Student: A lone tryptophan sits in one of this target's helices, with acidic and hydrophobic neighbours. The target is an archaeal UPF0033 domain-containing protein: MRADIVVDARYKSCPGPLIMLFETVKGATSRAFIELLATDPDAVSDVKEWVEAVGHEFLRVDVESDVYAIYVKIR

The starting binder is a nanobody: QLQLVESGGGLVQAGGSLRLSCTASGSSRRMGWFRQGPGKEREFVAVIFIKAGYTYYVDSVKGRFTISRDNAKNTLYLQMNSLKSEDTAVYYCAAAVSENGEPAVYWGKGTRVTVSS

Folding the sequences together gives this model.
Amino acid sequence: MRADIVVDARYKSCPGPLIMLFETVKGATSRAFIELLATDPDAVSDVKEWVEAVGHEFLRVDVESDVYAIYVKIR
Amino acid sequence: QLQLVESGGGLVQAGGSLRLSCTASGSSRRMGWFRQGPGKEREFVAVIFIKAGYTYYVDSVKGRFTISRDNAKNTLYLQMNSLKSEDTAVYYCAAAVSENGEPAVYWGKGTRVTVSS
């Protein structure tokens, strides 16, 4: 998948990855495709819950070498 | 099942203050406030991460709203100062929990806040 924006939150503990995503979403255009990189597994559930609650799309998560690549699309 | 009950909404003049409360029937990982204004989509307002105590706010309310929690009463608060007409909305309490290793979010029924000019 090719993202419009990549947010690198590797090696940050919660809530760091979610806060970085939230700051990114503030500046993003409608339909922006975001890749969030995280190593804290709690970031996956945090992101899914928040983006769905706010009305954005949680697309999927890919895992490789203990890195979670979390894909979100802005409405 | 986690139940959330909001209270404290009402009619207030611009520049005024209100304090919203949300009582939860159990513990949670994080709690927050969302709001939905007339003809608008629901938007995030504030969150508190229960264990860490970390708080985060949407820019439009920073410096005016304060989220806090009384751990003994399982009650979440939103102190709203310097209210503006654009703060008019139904305010929803939300709580994130883990159930059998699965994430879950519970919502209250909402409490209406009307800010008059």

How do they meet?

Tutor: Numbering sequentially, without an antibody scheme, binder R29 and R30 form salt bridges with target D46. Binder F44 lies against target F22 and the tryptophan, W50, while binder F49, Y54 and Y56 cover a patch from target P15 to E23. Every structure and outcome here comes from computation rather than experiment. Each mutant is compared with the baseline, the best design so far.

Student: What happens with V47L and S98T in the binder?

Tutor: The pair is a predicted loss, so the starting design stays. Neither original residue touches the target steadily, and the mutant has no reliable modelled placement, so contacts cannot explain the result.

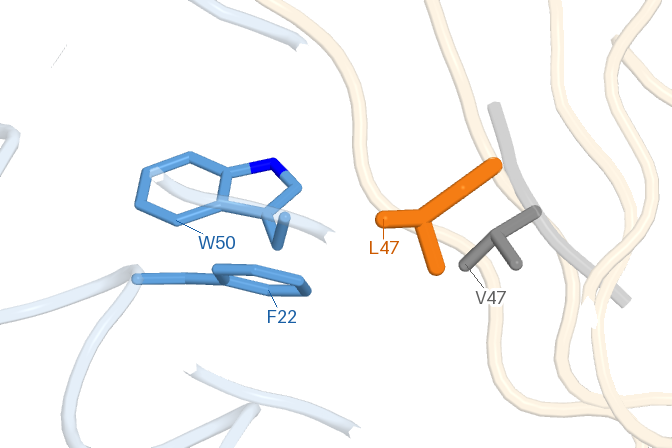
V47L near target F22 and W50, with the old side chain gray, the new one orange and target residues blue. Dashes in these pictures mark polar contacts in a single prediction; the text counts only contacts that most of the models share.

Student: And R30S with A96G?

Tutor: That is a large predicted gain and becomes the baseline. Binder R30 gives up salt bridges to target D46 and E49, while serine rests against W50 and hydrogen-bonds to it. Binder G96 only grazes the target. Elsewhere, binder A94 gains contact with W50, and binder E41 loses its salt bridge to target R75. Smaller residues may let the tryptophan settle closer, though neither mutation can be credited separately.

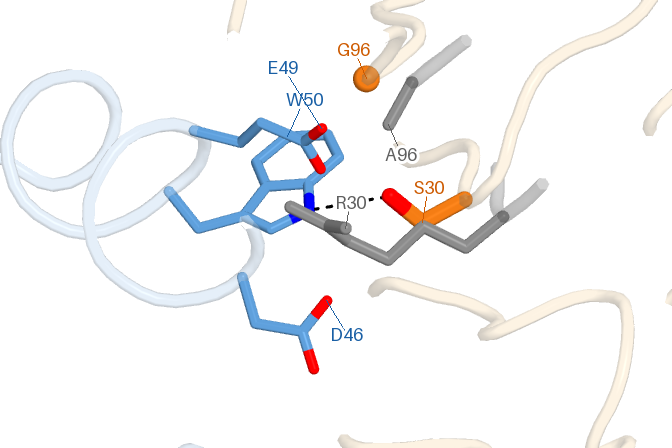
R30S and A96G with target D46, E49 and W50.

Student: What about V47L alone on this baseline?

Tutor: It gives a far better predicted binder and is kept. Both valine and leucine touch target W50, but the longer leucine perhaps fits the ring more snugly. A mutation from a losing pair can evidently help in another setting.

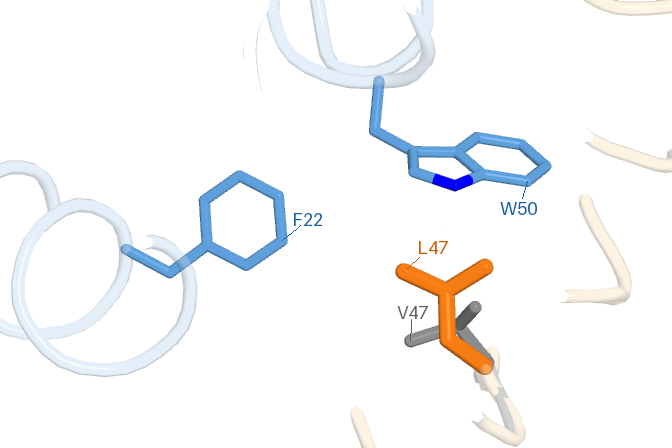
V47L beside target F22 and W50.

Student: How do L47M and A94I fare?

Tutor: They are predicted to be very damaging. Binder L47 and A94 both lie against target W50, and the mutant yields no trustworthy complex. Crowding around the ring is plausible, but either change could be responsible.

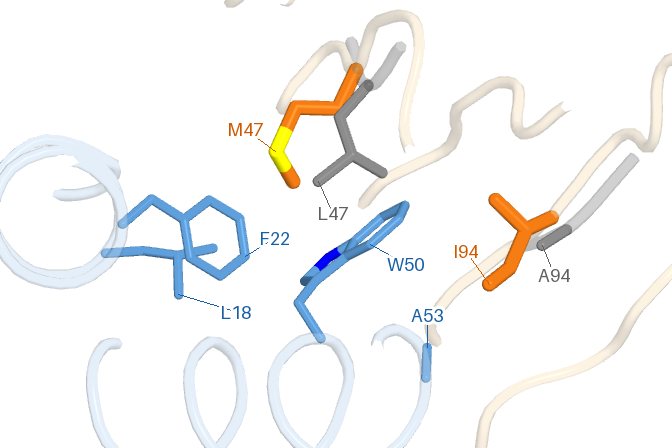
L47M and A94I with target L18, F22, W50 and A53.

Student: What does S30V do?

Tutor: It brings a large predicted loss, leaving the binding arrangement uncertain. Valine lacks the hydroxyl with which serine can hydrogen-bond to target W50, and its branched shape may also take too much room.

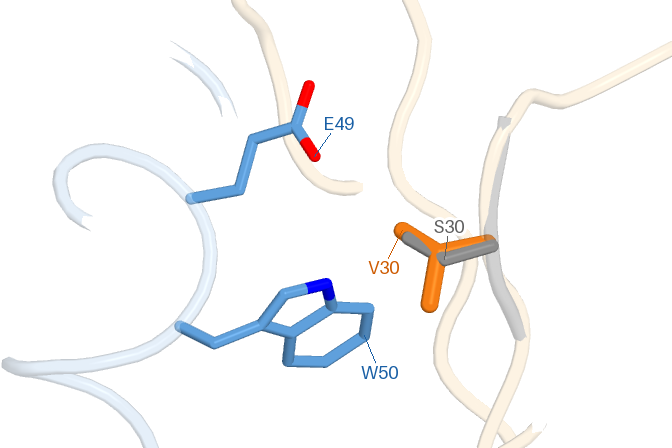
S30V laid onto the earlier design's pose, with target E49 and W50.

Student: And L47V with N100D?

Tutor: This is a poorer predicted binder. Valine still touches target W50, binder position 100 has no stable contact either way, and binder S98 gains a hydrogen bond to target E49. Undoing the helpful leucine is the likely cost, although N100D is not tested alone.

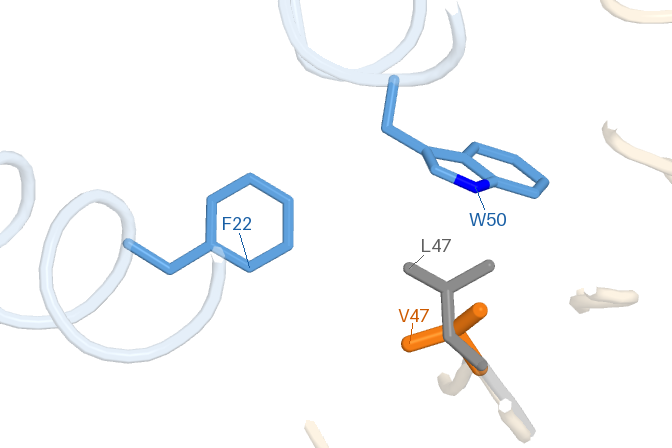
L47V beside target F22 and W50.

Student: What about L47I with F49L?

Tutor: The predicted loss is large, and the mutant cannot be placed with confidence. In the baseline, L47 meets target W50 and F49 covers target P15 and L18. Both replacements remain hydrophobic, which suggests that shape matters at one or both positions.

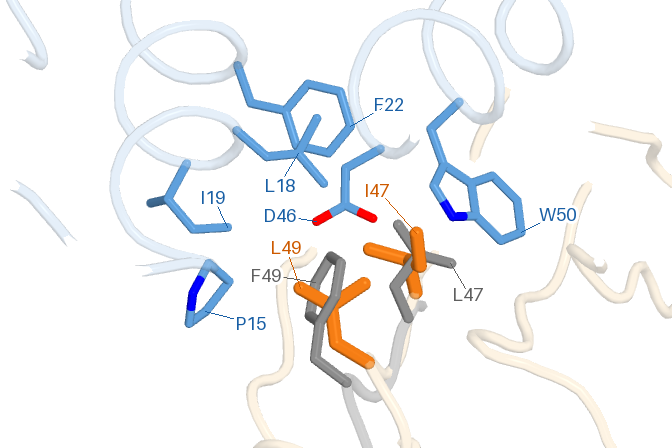
F49L and L47I with target P15, L18, I19, F22, D46 and W50.

Student: Suppose two tyrosines change, Y54T and Y56W?

Tutor: Together they are predicted to be damaging. Threonine keeps target P15 but no longer reaches I19. Tryptophan retains target I19, F22 and the hydrogen bond to E23, while its packing shifts from E23 to K26. Reduced coverage of I19 may contribute, but the two effects are entangled.

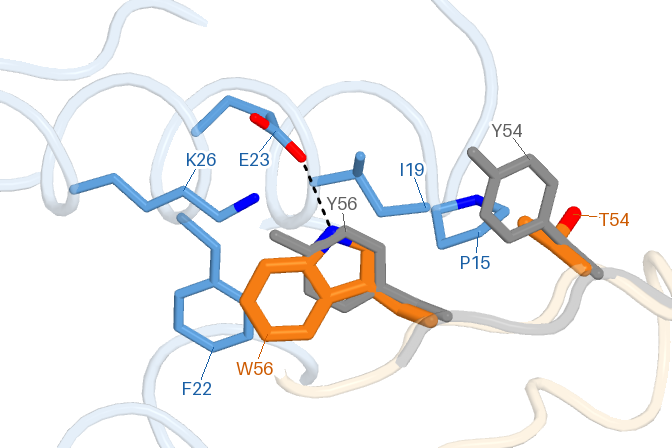
Y56W and Y54T with target P15, I19, F22, E23 and K26.

Student: What does S98T do by itself?

Tutor: It is predicted to be tolerated, with essentially no change, so the baseline keeps serine. Serine only brushes target E49, whereas threonine hydrogen-bonds to it. An added hydrogen bond need not pay, perhaps because it replaces bonds to water.

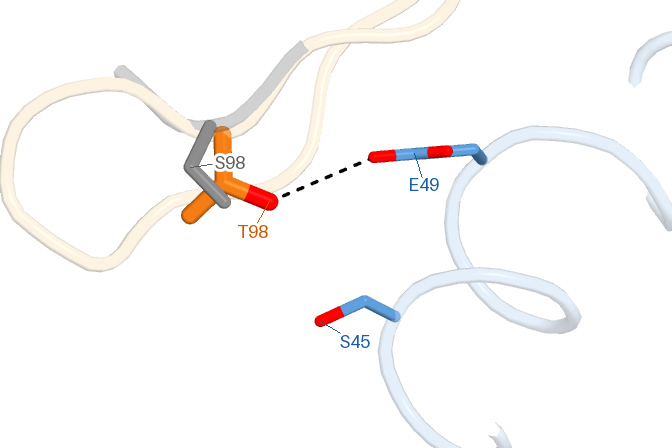
S98T beside target S45 and E49.

Student: And next door, V97N?

Tutor: That makes a far poorer predicted binder. Both residues merely skim target E49, so the contacts offer no explanation. Valine might instead support the shape of the binder's own loop.

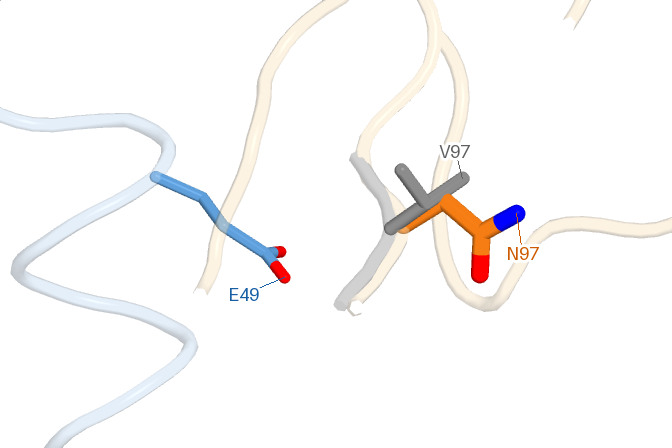
V97N beside target E49.

Student: How does L47K fare?

Tutor: It is predicted to be severely damaging, and no dependable pose emerges. Leucine offers target W50 a nonpolar surface, whereas lysine would probably bury a charge there.

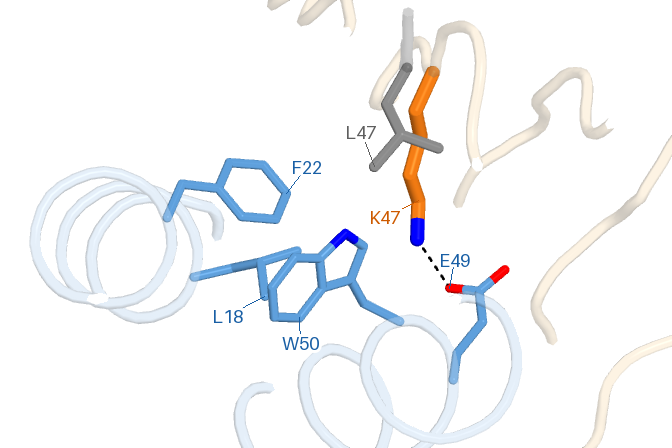
L47K with target L18, F22, E49 and W50.

Student: What if S98T comes with P103A?

Tutor: The pair is predicted to be advantageous, and both enter the baseline. Binder T98 touches target S45 and hydrogen-bonds to E49, including through backbone. Binder A103 keeps proline's contacts with target K48 and E49 but releases S45. Since S98T alone is neutral, P103A seems to matter, by itself or by freeing the loop to seat threonine.

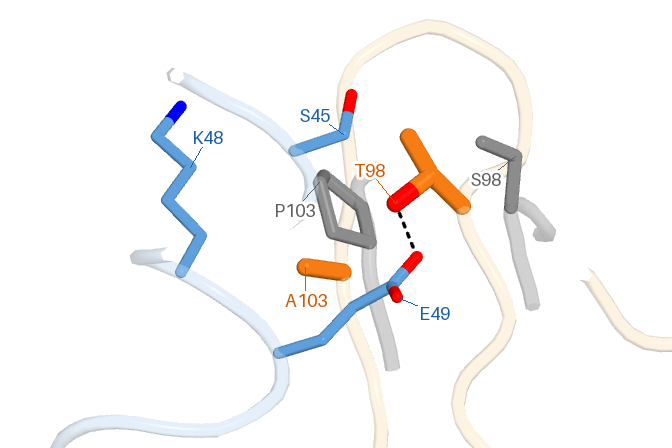
P103A and S98T with target S45, K48 and E49.

Student: What about Y54L with E102L?

Tutor: They bring a predicted loss. Binder L54 holds target P15 but loses I19, as does binder F49, while position 102 makes no lasting contact before or after. This echoes the mutant containing Y54T and hints that tyrosine's reach matters, though neither mutant isolates it.

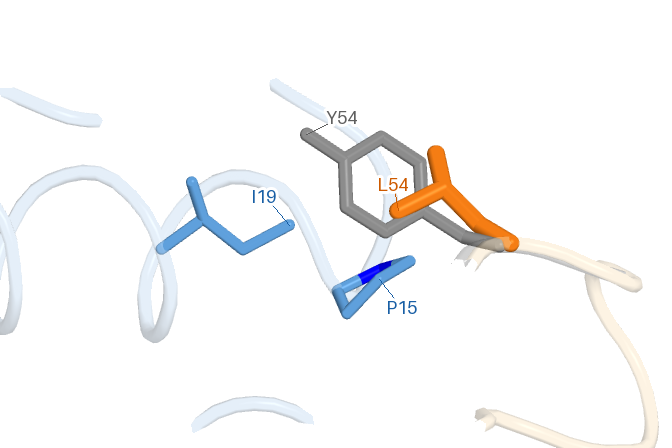
Y54L beside target P15 and I19.

Student: And A103F?

Tutor: It is a much poorer predicted binder. Phenylalanine reaches target S45, D46 and W50 and keeps E49, but leaves K48. Meanwhile binder T98 loses its packing against S45, and binder V105 against E49. The ring appears to displace its neighbours, so touching more residues need not help.

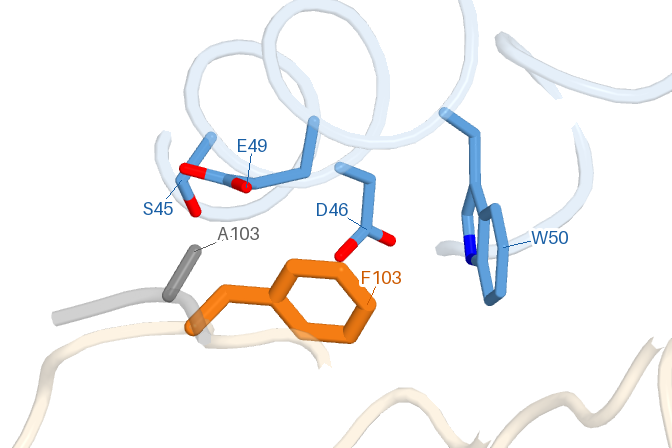
A103F with target S45, D46, E49 and W50, the old binder laid onto the new pose.

Student: What happens with S30F and A103Y?

Tutor: The predicted loss is large, with no credible arrangement of the complex. Rings replace small residues facing target W50, K48 and E49. Crowding would fit the results for S30V and A103F, but each mutation's share is unknown.

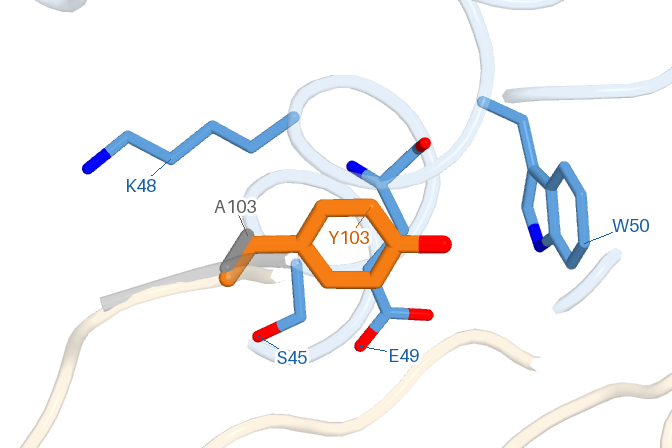
A103Y laid onto the earlier design's pose, with target S45, K48, E49 and W50.

Student: How does L47P fare?

Tutor: It gives a far poorer predicted binder, without a reliable pose. Proline probably cannot reproduce leucine's contact with target W50, and its lack of a backbone NH may disturb the binder's strand.

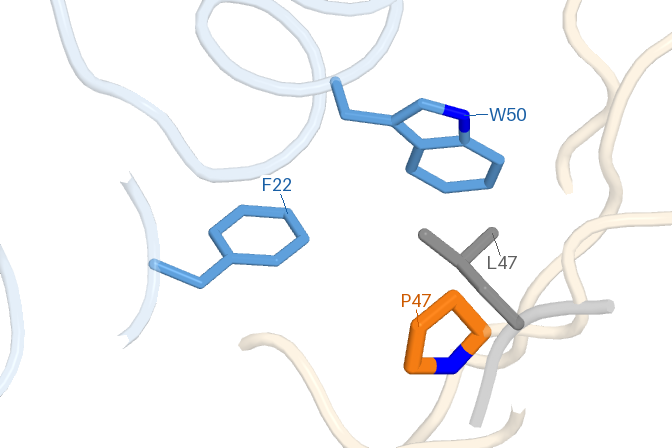
L47P beside target F22 and W50.

Student: And S30F with V97R?

Tutor: This pair is predicted to be highly damaging, and its placement is unresolved. It removes serine's hydrogen bond to target W50 and puts a charge where valine grazes E49. Both positions also suffer under single mutations, so either could contribute.

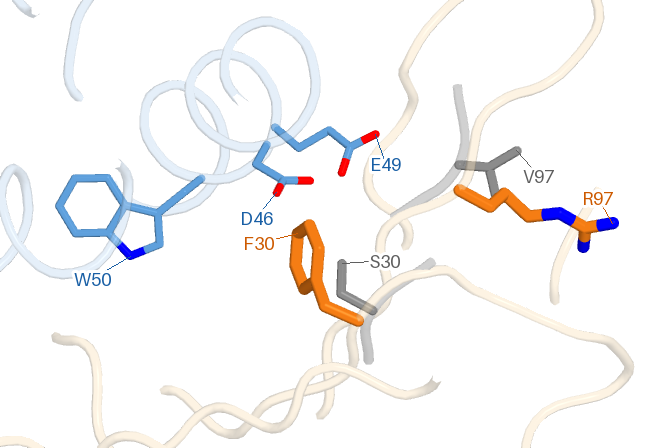
S30F and V97R with target D46, E49 and W50.

Student: Which design is best overall?

Tutor: The one carrying R30S, V47L, A96G, S98T and P103A, a far better predicted binder than the start, with a confidently modelled interface: QLQLVESGGGLVQAGGSLRLSCTASGSSRSMGWFRQGPGKEREFVALIFIKAGYTYYVDSVKGRFTISRDNAKNTLYLQMNSLKSEDTAVYYCAAGVTENGEAAVYWGKGTRVTVSS

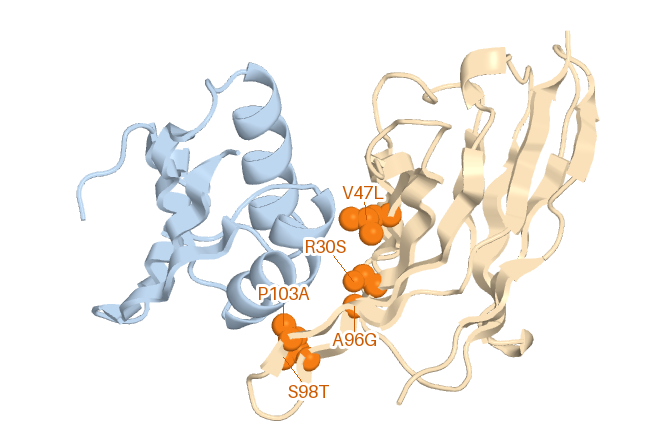
The whole final complex, target pale blue and binder pale orange, with side chains that differ from the start as orange spheres.

Student: So what does this target want from a binder?

Tutor: The predictions favor a close fit around target W50, with a small hydrogen-bonding serine at binder position 30, leucine at 47, and F34 and A94 alongside. They favor keeping aromatics at binder 49, 54 and 56 over target P15, L18, I19 and F22. Along the acidic helix, binder R29 pairs with target D46 and E49, while threonine at 98 works with alanine at 103. The predictions disfavor bulk at binder 30 or 103, charge, proline or a shorter side chain at 47, and a polar replacement for V97, however little it touches the target.